# A nanobody against the sheet and loops of a plant proteinase inhibitor

How does a binder cover a surface where oily side chains alternate with charged ones? Burying the first kind is usually favorable, while the second must be compensated for any water it loses. This site on the cysteine proteinase inhibitor 1-like protein of Impatiens glandulifera poses that problem across several strands and their neighboring loops. The binder is a nanobody (VHH), whose framework carries the recognition loops CDR1, CDR2 and CDR3.

Target: MASQIHHHSKQFILIVLMFSLFYFTVDSTSRVGWSPISNPNKPKFVVIGKFAVSEHNTEAKTNLTFVNVVKGDIEVTDGAVTVTEYRLVIAAKDGGVVSNYKVLVSEEGEFQLRKLSYFTKL

Starting nanobody: EVQLVESGGGVVQPGGSLRLSCAASGFTFDTFLMYWYRQAAGIERELIAAILFSGGGSYVDSVKGRFTISRDNSENTMYLQMNSLRAEDTGLYYCARPDPEPESTDGLGSNIWGQGTLVTVSS

Structure prediction before any mutation:
């Protein structure tokens, strides 16, 4: 059981170690759930930011162009199906003007089923 | 005026059942993942279940097989069916939703919470 849990979390350990070991291990009693991202340029966060812009464009009938992730935090819940909440500030271009937007994207499971639940210009 | 209101807590004997409800208002209910947490005396709030987009649940080991989370989007309500209750299940039960724009990034400030509903399992 313990070795399977270790193997099961291997790829998570790489991502989580880069963010949460220093935050959760050092300060585990005062921070619960959400962990700040230290590198907004990581491919996963870029993918989430692009998803948020694409979904917003569809819903609001806009034509924003994703620029970059500025900052954010994540919350991961482990269970039979892993759930990740991405709370990001992203930059996007609207007709030549770059603005920042607060977004919340939820991702469920291995097939990366995602929903955009919040998208607001800052 | 996002609000979450829990109900359905009470006193029950070991082996008994309760169904908790979380009535939600002020937001588009079906676009958020939502969660149940519980808090025993002297312990931090712990996540126990998350409702998936498919309508099923994801659970921590201590409640798997005994608890079932569900949602009714037409009623803007999430449920927690708790079966085979044990003394260790005693505590305040909260529903939660992520806060996209928290005033504070510390633990409790990062979610929107209900007031909690008390579950007591005792003979």
């Amino acid at each position: 059981m313990a070795s399977q849990i270790h193997h099961h979390s291997k790829q998570f350990i790489l991502i989580v170690l880069m963010f949460s070991l220093f935050y959760f291990t050092v300060d585990s009693t005062s921070r619960v759930g959400w962990s700040p991202i230290s590198n907004p340029n990581k491919p996963k966060f870029v993918v989430i930011g692009k998803f948020a812009v694409s979904e917003h464009n569809t819903e609001a009938k806009t034509n924003l162009t994703f620029v970059n992730v500025v900052k954010g935090d994540i919350e991961v819940t482990d269970g039979a199906v892993t759930v990740t909440e991405y709370r990001l500030v992203i930059a996007a271009k609207d007709g030549g003007v770059v603005s920042n937007y607060k977004v919340l994207v939820s991702e469920e499971g291995e097939f990366q089923l995602r929903k955009l639940s919040y998208f607001t210009k800052l | 005026e996002v609000q979450l209101v829990e109900s359905g807590g009470g006193v029950v004997q070991p082996g008994g059942s309760l169904r908790l409800s979380c009535a939600a208002s002020g937001f588009t209910f079906d676009t958020f993942l939502m969660y149940w947490y519980r808090q025993a005396a002297g312990i931090e709030r712990e996540l126990i279940a998350a409702i998936l987009f498919s309508g099923g649940g994801s659970y921590v080991d201590s409640v798997k097989g005994r608890f079932t989370i569900s949602r009714d989007n037409s009623e803007n309500t999430m449920y927690l069916q708790m079966n085979s209750l044990r003394a260790e299940d005693t505590g305040l039960y909260y529903c939660a939703r992520p806060d996209p724009e928290p005033e504070s990034t510390d633990g409790l400030g990062s979610n929107i919470w209900g007031q909690g509903t008390l579950v007591t399992v005792s003979s």

All structures and binding outcomes here are computed predictions, untested by experiment. Residues are numbered sequentially along each chain, without an antibody numbering scheme. Each round makes one mutation in the working design, the best variant so far.

## CDR2 and the target's loop edge

Round 1. Is S58N, in CDR2, harmful or helpful to the complex with the target?

Result: Very helpful, by prediction. Ser58 hydrogen-bonds to the backbone of target Val81. Asn58 keeps that bond, reaches the backbone of target Ala80 and rests against neighboring Gly79. Its longer amide side chain plausibly suits the loop's exposed peptide groups.

The pose also shifts, so the benefit may be spread out. Among other changes, binder Ser54 gains a backbone hydrogen bond to target Glu108, while binder Pro98 leaves target Leu104. S58N enters the working design.

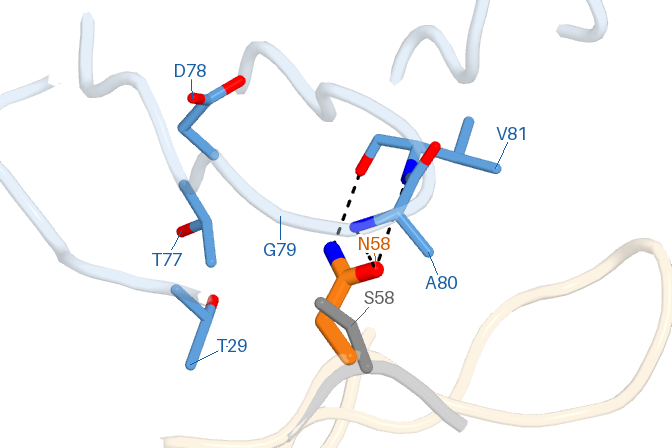
S58N near target Gly79, Ala80 and Val81, with the old binder laid onto the new pose, the old side chain gray, the new one orange and target residues blue. Dashes in these pictures mark polar contacts in a single prediction; the text follows the consensus of the predictions, so the two can differ.

Round 2. Would the L52K variant, also altered in CDR2, be preferred over the working design for engaging the target?

Result: No, the working design is predicted to bind far better. Leu52 lies against target Val81 and Glu108. With lysine, the complex cannot be modelled reliably, so its contacts are unknown. A nearby glutamate might seem to invite a positive charge, but the position probably depends on nonpolar packing. Leu52 stays.

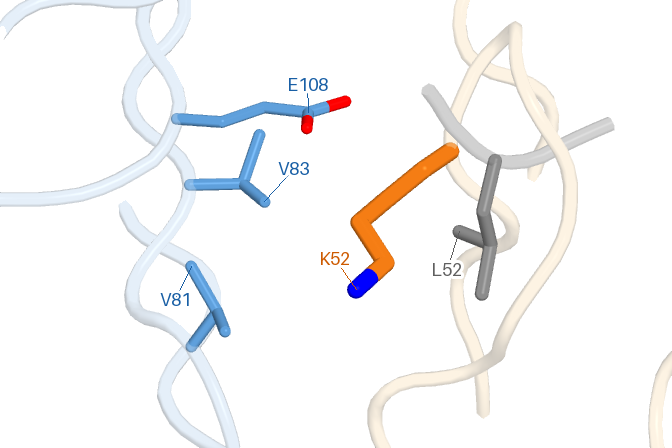
L52K with target Val81, Val83 and Glu108.

## CDR3 and CDR1 across the sheet

Round 3. Would the CDR3 variant P102S bind more weakly than the working design, or more strongly?

Result: More strongly, the prediction says. Pro102 leans on target Arg87, whereas Ser102 hydrogen-bonds to it through the binder's backbone. Binder Ser104 gains a similar bond, and binder Thr105 pairs its backbone with that of target Trp34, although binder Glu101 loses contact with target Lys102. Removing proline's ring may free the loop to present its peptide groups better. P102S is carried forward.

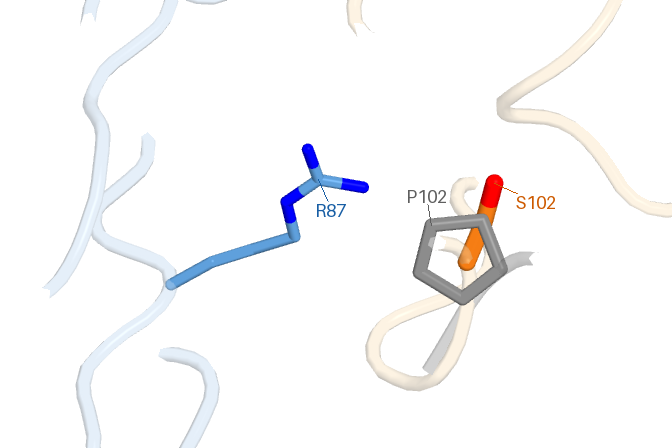
P102S beside target Arg87.

Round 4. Does L33F, in CDR1, reduce binding to the target?

Result: No, predicted binding holds. Leu33 touches target Val83 and Glu85, and phenylalanine extends that footprint to Ser106, Glu107 and Glu108. Nearby CDR1 residues gain backbone hydrogen bonds, but binder Tyr35 loses its bond to target Thr77. The gains and losses may cancel, and Leu33 stays.

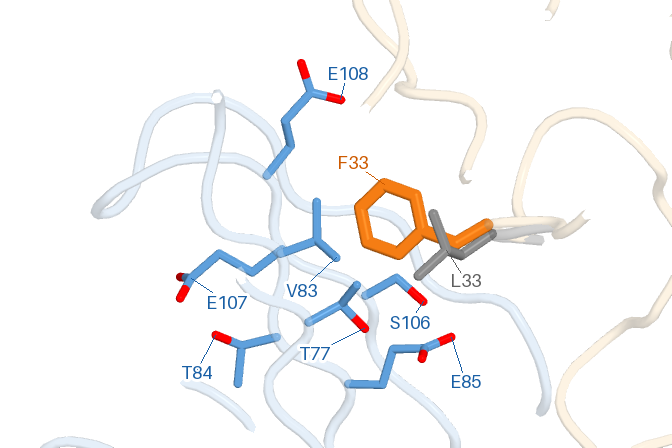
L33F among target Val83, Glu85, Ser106, Glu107 and Glu108.

Round 5. Is E103Q, in CDR3, harmful or helpful to the complex?

Result: Neither; it is computed to be roughly neutral. Neither Glu103 nor Gln103 makes lasting contact with the target, which probably explains why removing the charge matters little. Glu103 remains.

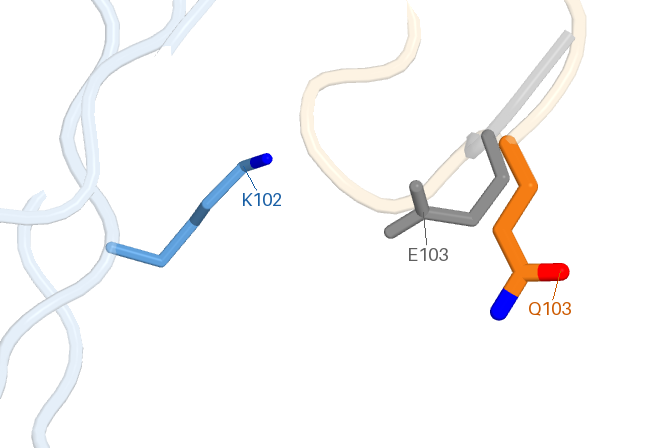
E103Q with target Lys102.

## Around the target's Thr77 and adjoining loop

Round 6. Would N58S, which restores serine in CDR2, be preferred over the working design?

Result: No, the working design has better predicted binding. Both side chains touch target Thr29, but serine gives up the contact with target Gly79 and the hydrogen bonds to the Ala80 and Val81 backbone. Binder Leu33 gains contact with target Ser106, apparently too little to compensate. Together with round 1, this suggests that asparagine's reach matters. Asn58 stays.

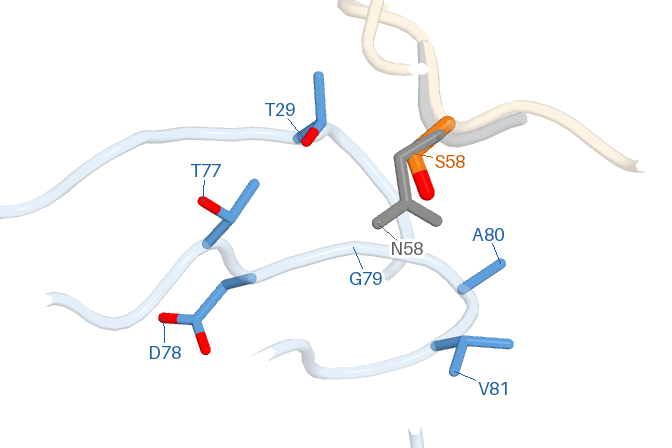
N58S with target Thr29, Gly79, Ala80 and Val81.

Round 7. Would Y35F, at the end of CDR1, make binding weaker or stronger?

Result: Stronger, as modelled. Tyr35 hydrogen-bonds to target Arg31, Thr77 and Glu85. Phenylalanine lacks the hydroxyl and loses those bonds, keeping only the packing against Arg31. The contacts alone do not explain the improvement. One possibility is that burying the hydroxyl costs more in lost hydration than its bonds repay. Y35F joins the working design.

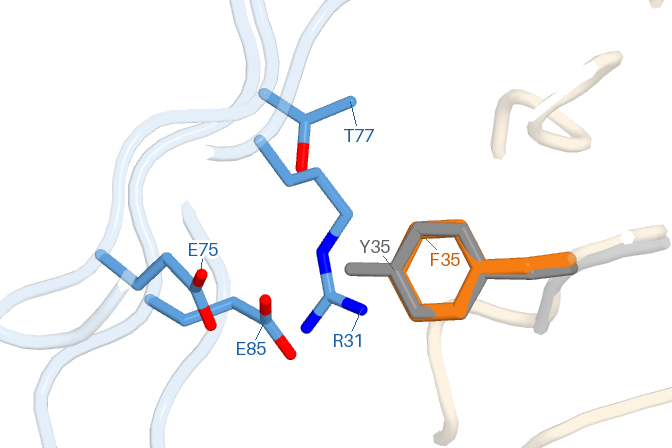
Y35F among target Arg31, Glu75, Thr77 and Glu85.

## The flanks of the sheet

Round 8. Does D30W, in CDR1, reduce binding?

Result: No, computed binding is about the same. Asp30 only grazes target Lys115, and tryptophan finds no stable partner. A large hydrophobic ring presumably offers little without a surface to cover. Asp30 is retained.

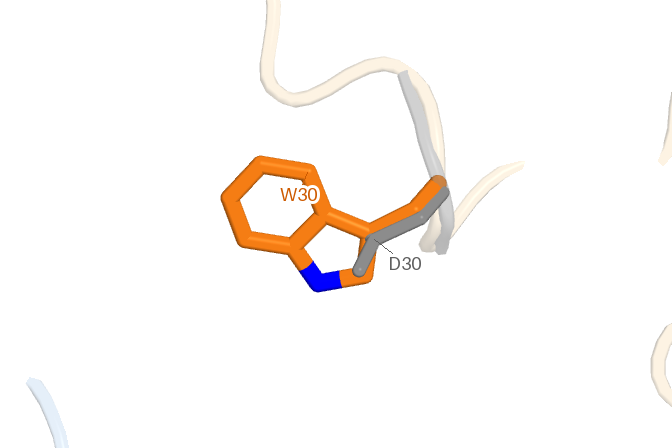
D30W, with no target residue close enough to be drawn.

Round 9. Is S110L, in CDR3, harmful or helpful to the complex?

Result: Very harmful, according to the prediction. Ser110 hydrogen-bonds to target Trp34. Leucine instead presses against target Trp34 and Asp73, and the pose moves. Binder Leu33 and Pro98 gain contacts, but binder Phe35 and Tyr37 lose their hold on target Arg31, and framework Leu47 parts from target Thr29. The likely reading is that leucine both removes a useful bond and pushes the nanobody out of position. Ser110 stays.

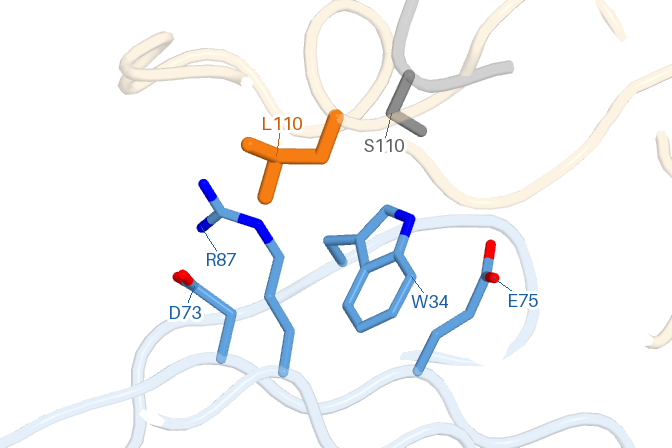
S110L with target Trp34, Asp73, Glu75 and Arg87.

Round 10. Would the CDR1 variant T31I be preferred over the working design?

Result: No, the working design is expected to bind better. Thr31 sits against target Ser117 and hydrogen-bonds to it through the binder's backbone. Isoleucine touches target Lys115 as well as Ser117, but the bond disappears, perhaps because the larger side chain displaces the backbone. In the framework, Asp61 loses contact with target Phe24, while neighboring binder Val60 meets target Thr29. Thr31 is kept.

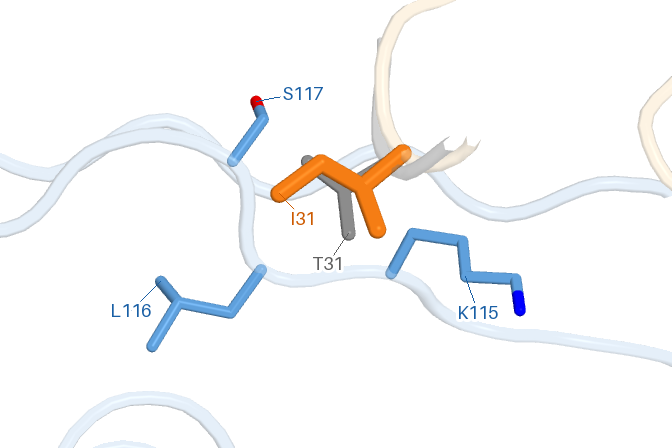
T31I beside target Lys115, Leu116 and Ser117.

Round 11. Would the CDR2 variant S54T bind more weakly or more strongly?

Result: Probably neither; the predictions are roughly equal. Both residues hydrogen-bond to target Glu108 through backbone and side chain. Threonine preserves the hydroxyl and adds some packing against that glutamate, with no evident benefit. Ser54 stays.

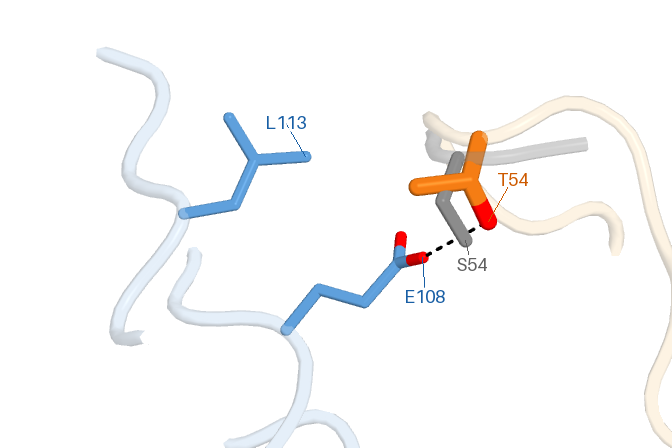
S54T with target Glu108 and Leu113.

## The target loop from Arg31 to Trp34

Round 12. Does G107A, in CDR3, reduce binding?

Result: No, modelled binding holds. Gly107 brushes target Gly33 and Glu75, while alanine settles against target Arg31. There seems to be room for a methyl group but little reward for it. Gly107 remains.

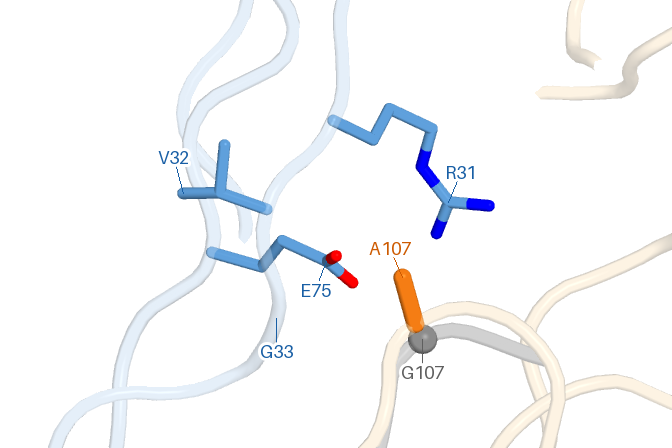
G107A near target Arg31, Gly33 and Glu75.

Round 13. Is F35L, in CDR1, harmful or helpful?

Result: Neither; the predicted effect is roughly neutral. Leucine lies against target Arg31 as phenylalanine does. Elsewhere, binder Asn58 gains a hydrogen bond to the backbone of target Asp78, and binder Lys64 forms a salt bridge with target Asp27, without a net advantage. With round 7, this suggests that nonpolar character matters more here than an aromatic ring. Phe35 stays.

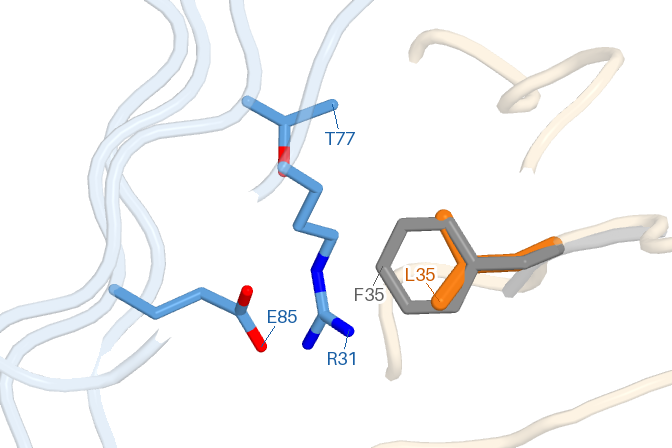
F35L with target Arg31, Thr77 and Glu85.

Round 14. Would the CDR3 variant N111S be preferred over the working design?

Result: No; neither is predicted to bind better. Asn111 and Ser111 both hydrogen-bond to target Arg31, so either polar group appears adequate. Binder Gly107 gains a backbone bond to the same arginine, while packing is lost between binder Asp61 and target Phe24 and between binder Thr105 and target Trp34. Asn111 is retained.

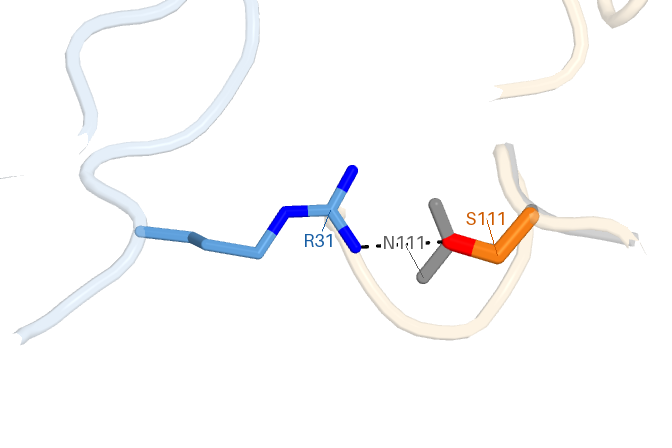
N111S beside target Arg31.

Round 15. Would T105L, in CDR3, make binding weaker or stronger?

Result: Probably neither; computed binding is roughly equal. Thr105 rests on target Trp34, and their backbones share a hydrogen bond. Leucine preserves both features and extends to target Pro36 and Asp73. Meanwhile, binder Ser110 trades its hydrogen bond to Trp34 for simple contact, and binder Asp61 loses packing against target Ser28, which may offset the added surface. Thr105 stays.

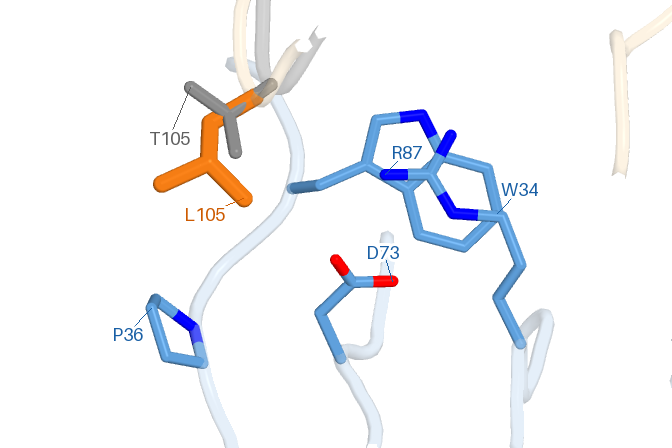
T105L with target Trp34, Pro36, Asp73 and Arg87.

Round 16. Does T105Y, at the same CDR3 position, reduce binding?

Result: No, binding is expected to hold. Tyrosine keeps the backbone bond, covers target Trp34, Pro36 and Asp73, and adds a hydrogen bond to Asp73. Threonine, leucine and tyrosine fare alike, suggesting that their shared hold on Trp34 matters more than extra reach. The working design is unchanged.

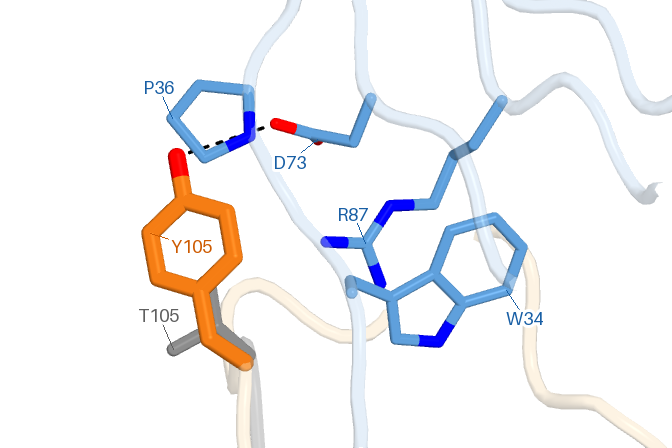
T105Y with target Trp34, Pro36, Asp73 and Arg87.

## The interface as a whole

The best design in the series carries Y35F, S58N and P102S. It is predicted to bind far better than the starting nanobody, and its interface is modelled with confidence.

Final nanobody: EVQLVESGGGVVQPGGSLRLSCAASGFTFDTFLMFWYRQAAGIERELIAAILFSGGGNYVDSVKGRFTISRDNSENTMYLQMNSLRAEDTGLYYCARPDPESESTDGLGSNIWGQGTLVTVSS

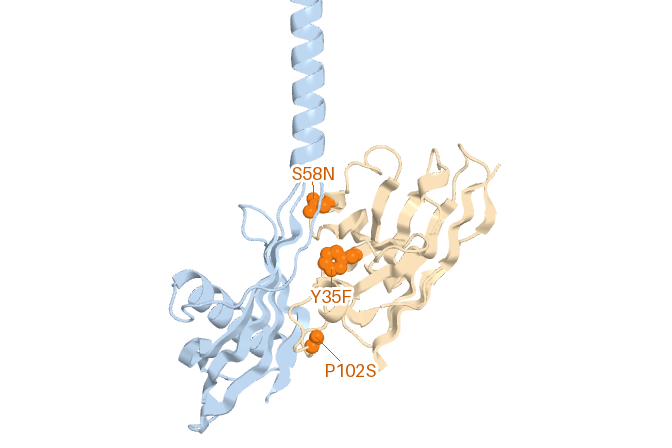
The final complex, with the target pale blue, the binder pale orange and the side chains that differ from the start as orange spheres.

The predictions favor nonpolar cover for the target's sheet. Binder Phe32 and Pro100 lie over target Leu104, binder Leu33 over target Val83, and binder Phe53 against target Ser106, Glu108 and Lys115. The framework also takes part, with Tyr37, Leu47, Asp61 and Lys64 meeting the target stretch from Phe24 to Arg31. Of these binder positions only 33 is varied, so the roles of the others rest on modelled contacts alone.

Among the varied binder positions, the predictions favor asparagine at 58 to reach the target's loop backbone, serine over proline at 102 beside target Arg87, and phenylalanine or leucine over tyrosine at 35 against target Arg31. They also favor keeping nonpolar Leu52, small polar Ser110, and Thr31 with its backbone bond. Positions 30, 33, 54, 103, 105, 107 and 111 tolerate the alternatives tried, even where these add contacts, without clear gain. For predicted binding, the things to avoid are lysine at 52, serine at 58, and larger hydrophobic replacements such as leucine at 110 or isoleucine at 31.